# Designing a minibinder against a DUF1540 domain

The site on this DUF1540 domain-containing protein from Terrisporobacter posed a mixed chemical problem. Aromatic rings lay among acidic side chains and loops, so a 90-residue minibinder had to cover greasy surface without stranding polar groups away from water.

Target sequence: MDTSLRCDATRCIHNNSNYCYAGRISIDGSLADDIDDTYCSTFKEKDYQQFTSSIYGENKLDPTTIQNIKCDAIKCSHNVNKYCTASKIKINSGNASCDMFVEK

Starting binder: SMAGMSREELIREAERLLRRAERLARELARSKKKIKGRGFKAMQLDIAIKLLRIIIDVLRRGMKVDLKDVARILENQEEILDEIEEAINN

Predicted structure:
């Protein structure tokens, strides 16, 4: 079964049609007790990346998969050695939080 | 609205927003309230500060940039700061 990453954080430059093209992401939240305390630390606000790219010029093209997620939310039941065992992951639009977080 | 602002007016606005972002970063770091998405908001402030510093430098150097695009970016940053300030105060 393929695993999938969806992302509703459309302000992120890596987001295209709710897929992430960062190549590899990190989910922060080592002290997180709920969803709102997790967040994607690879998030890059579009204005920052677009402005700096227009000045300096850089690109990245492949969608990110769950296997490319490093997650520091060690209190999450899906976390095994900072890898995620969930079959599907969604990053929400509010705070780029992981909607799949479940405290152990 | 920042539409139609001159280069010098945009520098002043970017400097104002930078001071505001730096203040909000200190307030967020010191707040003992439970703030939803504190880690993400701290990251947004860090990014805003870096972006505003780059914009100010680019504008002061007279580098070729679309001033309408800079205005749009500053308005977007102000909206982000408004949302964070609301979260800190509530």
């Amino acid at each position: 079964m393929d695993t999938s990453l969806r992302c509703d954080a459309t302000r992120c430059i890596h987001n295209n049609s709710n897929y992430c093209y960062a190549g590899r992401i990190s989910i922060d939240g080592s002290l997180a007790d709920d969803i709102d305390d997790t967040y994607c630390s690879t998030f890059k606000e579009k204005d920052y990346q677009q402005f700096t790219s227009s000045i300096y010029g850089e690109n990245k093209l492949d969608p990110t998969t769950i296997q490319n997620i490093k997650c520091d939310a060690i209190k999450c039941s899906h976390n095994v050695n900072k890898y995620c065992t969930a079959s599907k992951i969604k990053i929400n639009s509010g705070n780029a939080s992981c909607d799949m977080f479940v405290e152990k | 609205s920042m539409a139609g602002m001159s280069r010098e007016e945009l520098i002043r606005e970017a400097e104002r927003l930078l001071r505001r972002a730096e203040r909000l970063a200190r307030e967020l770091a010191r707040s003992k309230k439970k703030i939803k998405g504190r880690g993400f908001k701290a990251m947004q402030l860090d990014i805003a500060i870096k972006l505003l510093r780059i914009i100010i430098d680019v504008l002061r150097r007279g580098m070729k940039v679309d001033l309408k695009d800079v205005a749009r970016i500053l308005e977007n940053q102000e909206e982000i700061l408004d949302e964070i300030e609301e979260a800190i105060n509530n």

All structures and outcomes were computed, with each effect judged by comparing predicted interfaces, and nothing was measured. Each variant was built on the current lead. Below, target residues are labelled as such, and all others belong to the binder.

## The charged edges

The first variant, K36->R, changed a loop lysine that rested against target D36. Versus the starting design, it was predicted to bind equally well. Arginine added a salt bridge to that aspartate, while M43 lost touch with target S41. The new ion pair brought no net benefit, and lysine stayed.

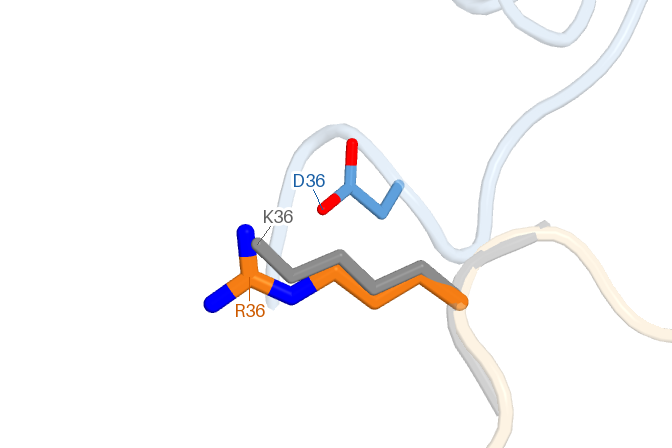
K36->R beside target D36, with the old side chain in gray, the new one in orange and the target in blue. In every panel, a dashed line is a polar contact in that particular model; the description keeps to bonds found in a majority of the models.

E83->K reversed the charge of a helix 3 glutamate that paired with target R11. The predicted call was no effect on binding. Lysine found no lasting partner, which suggested that the original bridge had contributed little, perhaps because water competed for both charges. The mutation was not kept.

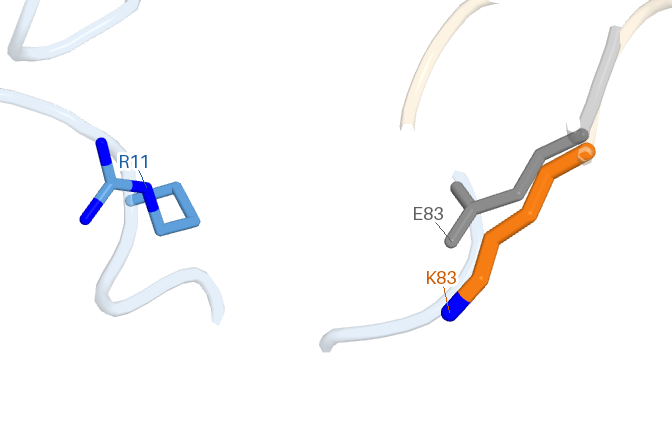
E83->K near target R11.

## Helix 2 and the loop before it

L17->V, I47->Q and D69->E came together. I47, in helix 2, had leaned on target Y48, whereas L17 in helix 1 and D69 in helix 3 had no steady target contacts. The trio appeared to leave predicted affinity higher and became the current lead.

Q47 hydrogen-bonded to the backbone of target F43 and E45 and lay against target K44, while nearby Q44 gained a hydrogen bond to target E45. V17 made no contact, and E69 sat near the like charge of target D47. The glutamine was the most plausible contributor, although this variant could not separate the three.

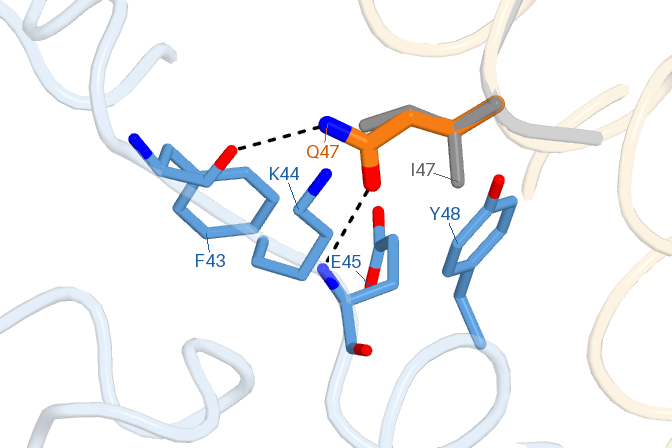
I47->Q among target F43, K44, E45 and Y48.

The next variant combined K34->E, F40->L and K41->Q. Loop residue K34 had formed salt bridges with target D34 and D37. In helix 2, F40 had nestled among target Y39, F43, N95 and A96, and K41 had hydrogen-bonded to target N95. Binding dropped in the model, so all three were discarded. E34 and Q41 had no steady partners, and L40 no longer reached target Y39. Any of these losses could have been responsible.

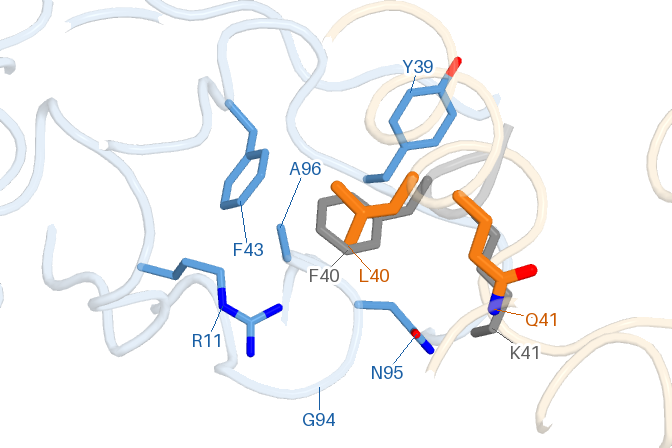
F40->L and K41->Q with target R11, Y39, F43, G94, N95 and A96.

G37->A added a methyl group to a loop glycine whose backbone hydrogen-bonded to that of target D36. Versus the current lead, it was expected to bind worse. Alanine touched target N95, but the backbone bond vanished, as did the links from K34 to target D34 and from K41 to target N95. Glycine, which was retained, probably allowed a loop shape or close approach that alanine could not.

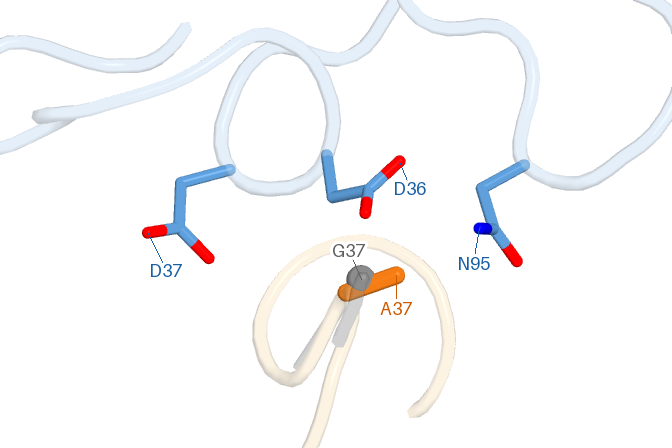
G37->A near target D36, D37 and N95.

F40->V revisited the ring lying among target Y39, F43, N95 and A96, this time alone. The prediction was reduced binding. Valine lost target Y39 and A96, and the backbone bond at G37 also disappeared. A short, branched side chain seemed unable to span this patch, so phenylalanine stayed.

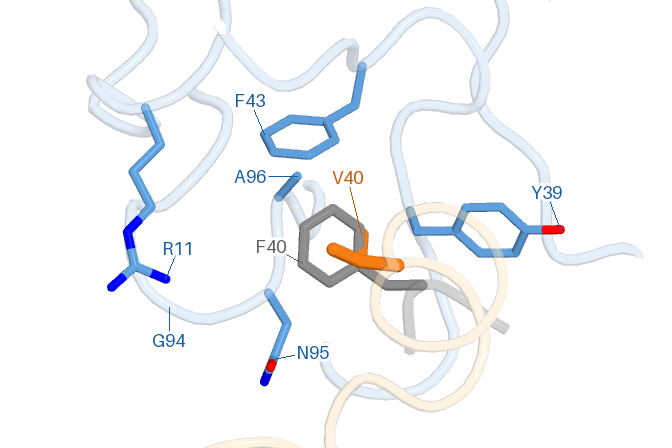
F40->V with target Y39, F43, N95 and A96 around it.

Q44->L replaced the helix 2 amide that hydrogen-bonded to target E45. Modelled affinity came out higher, and the variant became the current lead. Leucine settled against target F43 and E45, N76 picked up a hydrogen bond to that glutamate, and Q47 and I80 gained contacts with target Y48 and E45, respectively. Covering an aromatic ring was probably worth more here than the glutamine's bond, especially with another donor available.

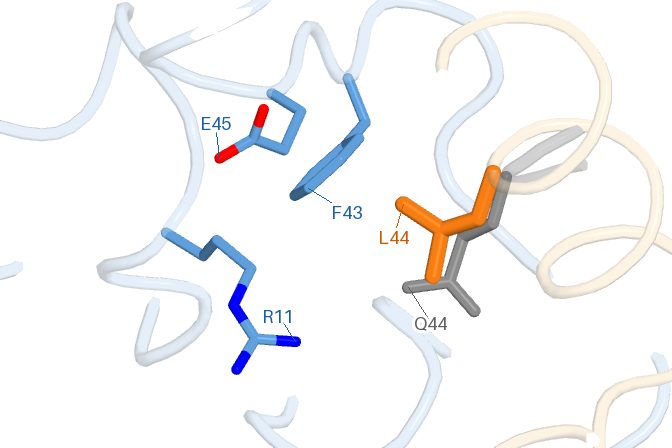
Q44->L beside target R11, F43 and E45.

V58->M lengthened a side chain farther along helix 2 that touched target F51. Binding rose sharply in the model, and the mutation was carried forward. Methionine had the same partner, while L44 lost contact with target E45 and E83 lost its bridge to target R11. The contacts alone did not explain so large a gain, though a long, flexible thioether might have fitted the ring more closely.

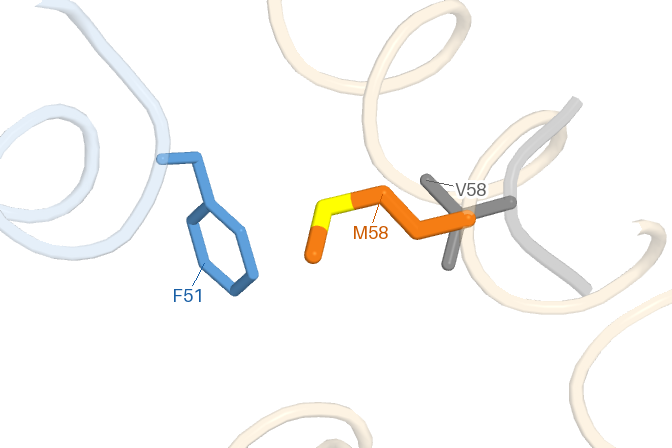
V58->M against target F51.

## The C-terminus and the middle of the interface

N90->Q altered the binder's last residue, which had no steady contact with the target. It was predicted to bind about as well as the current lead. Glutamine likewise stayed clear of the target, and asparagine was retained.

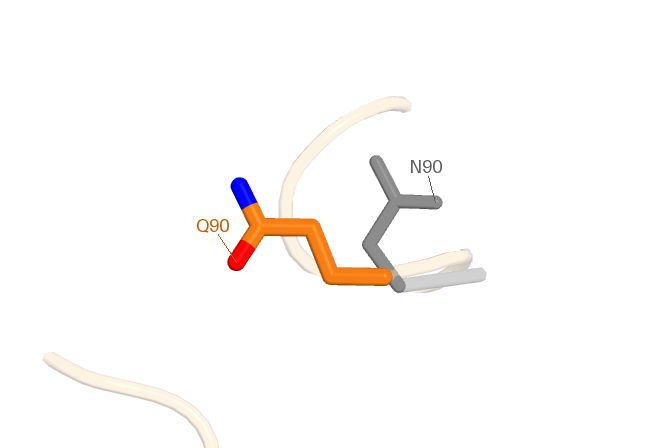
N90->Q, with no target residue close enough to be drawn.

I73->V trimmed a helix 3 residue that lay against target D47 and F51. The predicted call was essentially no change. Valine kept both partners, and V70 also came to touch target F51, so the missing carbon seemed dispensable. The lead kept isoleucine.

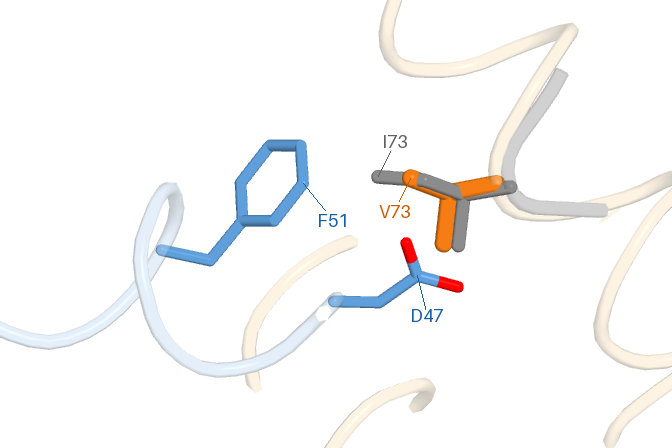
I73->V beside target D47 and F51.

Q47->L removed the helix 2 amide that bonded to the backbone of target F43 and E45, from a residue that also contacted target Y48. It left predicted affinity far lower and was rejected. Leucine still touched the tyrosine but made none of the hydrogen bonds. Since the two side chains are similar in size, this suggested that the target's backbone needed a polar partner here, and it supported the earlier reading of I47->Q.

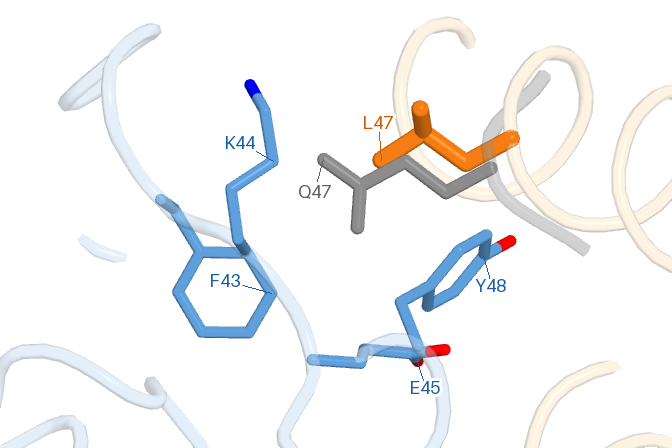
Q47->L among target F43, K44, E45 and Y48.

I73->M put an unbranched chain in place of the isoleucine touching target D47 and F51. Binding held steady in the model, and the lead was unchanged. Methionine preserved both contacts, and Q77 gained a hydrogen bond to target E45. The position appeared to accept several nonpolar shapes.

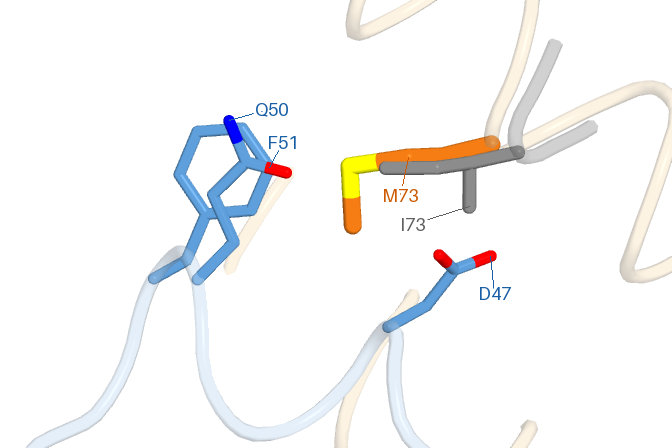
I73->M near target D47, Q50 and F51.

Q47->Y exchanged the glutamine bridging the backbone of target F43 and E45 for a phenol. Versus the current lead, it was expected to bind worse. Tyrosine touched target F43, K44, E45 and Y48, but kept only the hydrogen bond to target F43. Broader contact apparently could not replace a compact amide able to both donate and accept, so glutamine stayed.

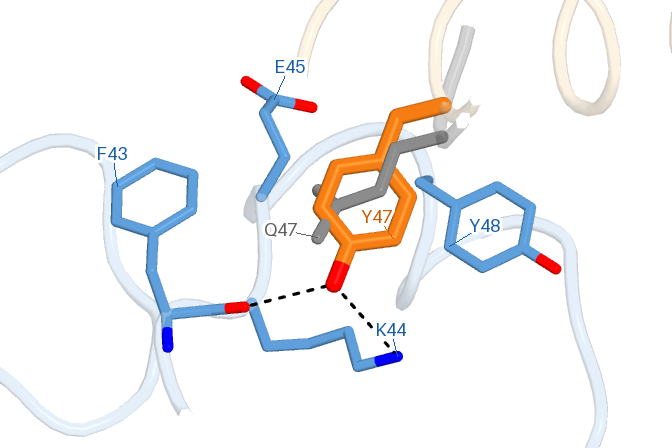
Q47->Y among target F43, K44, E45 and Y48.

## Across helices 2 and 3

A48->I enlarged a helix 2 residue with no steady target contact. The prediction was enhanced binding, and this became the current lead. Isoleucine did not engage the target either, but I80 now touched target R11 and E83 regained its bridge to that arginine. The effect was presumably indirect, perhaps through the way the binder's helices sat together.

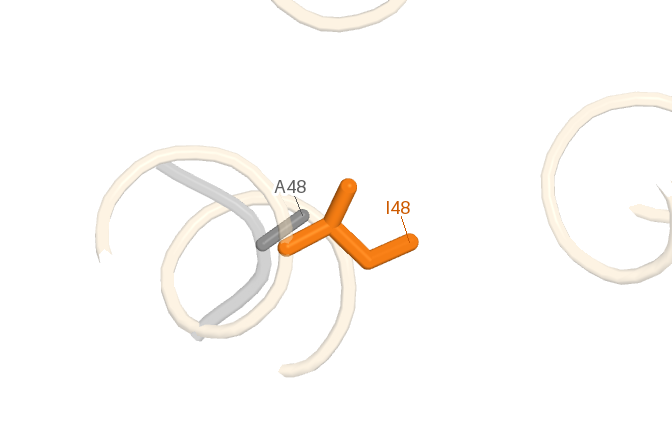
A48->I, with no target residue near enough to appear.

F40->Y, Q47->E and L51->M changed helix 2 together. F40 had touched target Y39, F43, N95 and A96, Q47 had bonded to the backbone of target F43 and E45, and L51 had rested on target D47, Y48 and F51. The combination left modelled affinity lower and was set aside.

Y40 kept the same partners, and M51 traded target D47 for target T52. E47 lost the bond to target F43, and N76 lost its bond to target E45. A carboxylate cannot donate a hydrogen bond and suits acidic surroundings poorly, which made E47 a reasonable suspect, though none of the three was tested alone.

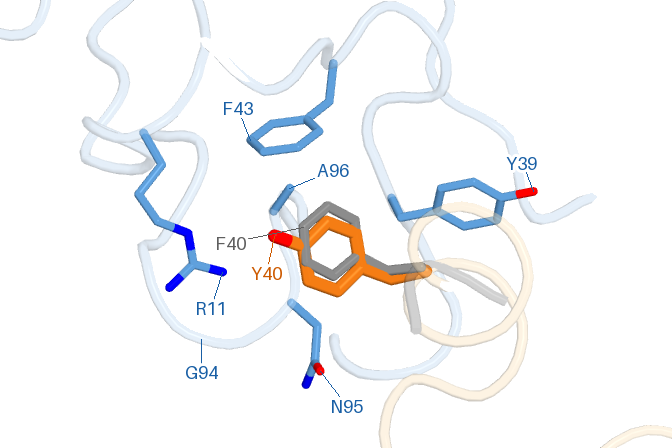
F40->Y with target Y39, F43, N95 and A96 around it.

I73->E introduced a charge where isoleucine had met target D47 and F51. Predicted binding dropped, and the mutation was not adopted. Glutamate stayed against target D47 and hydrogen-bonded to the backbone of target Y48, but it left target F51. Q47, K50 and L51 all lost contact with target Y48. Unlike valine or methionine, it gave up nonpolar cover and placed acid beside acid, which probably explained the difference.

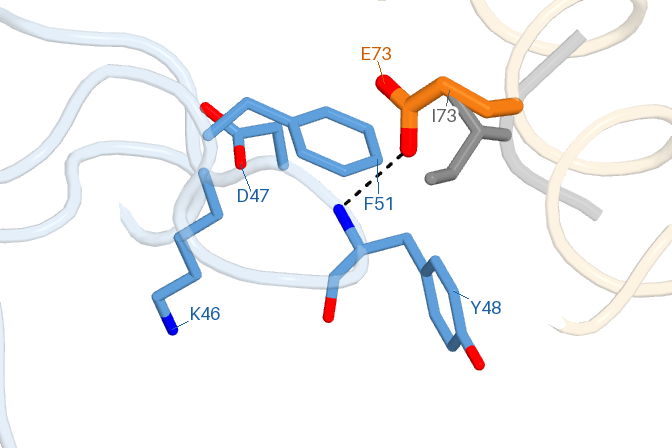
I73->E near target K46, D47, Y48 and F51.

## What the target wanted

The best design carried L17->V, Q44->L, I47->Q, A48->I, V58->M and D69->E. It was predicted to bind far better than the start, and its interface was modelled with confidence.

Final binder: SMAGMSREELIREAERVLRRAERLARELARSKKKIKGRGFKAMLLDQIIKLLRIIIDMLRRGMKVDLKEVARILENQEEILDEIEEAINN

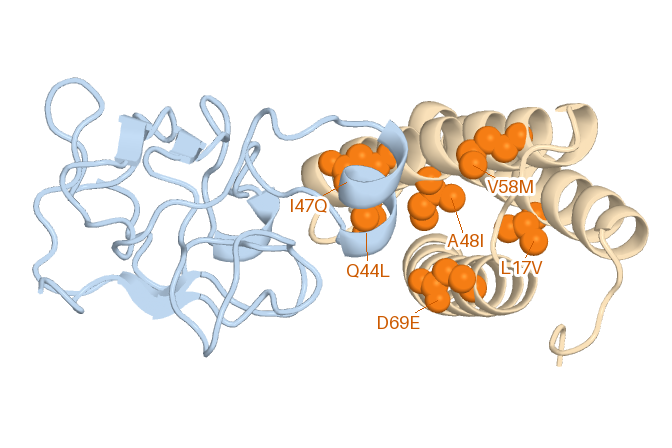
The final complex, with the target in pale blue, the binder in pale orange and the side chains that differ from the start as orange spheres.

The predictions favored a largely nonpolar helix 2 face with one well-placed amide. F40 spanned target Y39, F43, N95 and A96, L44 covered target F43, and Q47 bonded to the target's backbone. M58 met target F51 alongside L51, I55 and I73, with valine or methionine serving equally at 73. Glycine was preferred at 37, and isoleucine at 48 seemed to help from behind the interface. The charge changes tested alone at 83, and the added salt bridge at 36, made little difference.

The predictions argued against shrinking F40, adding a side chain at G37, putting an acid at 73 and, above all, replacing Q47 with a purely nonpolar residue.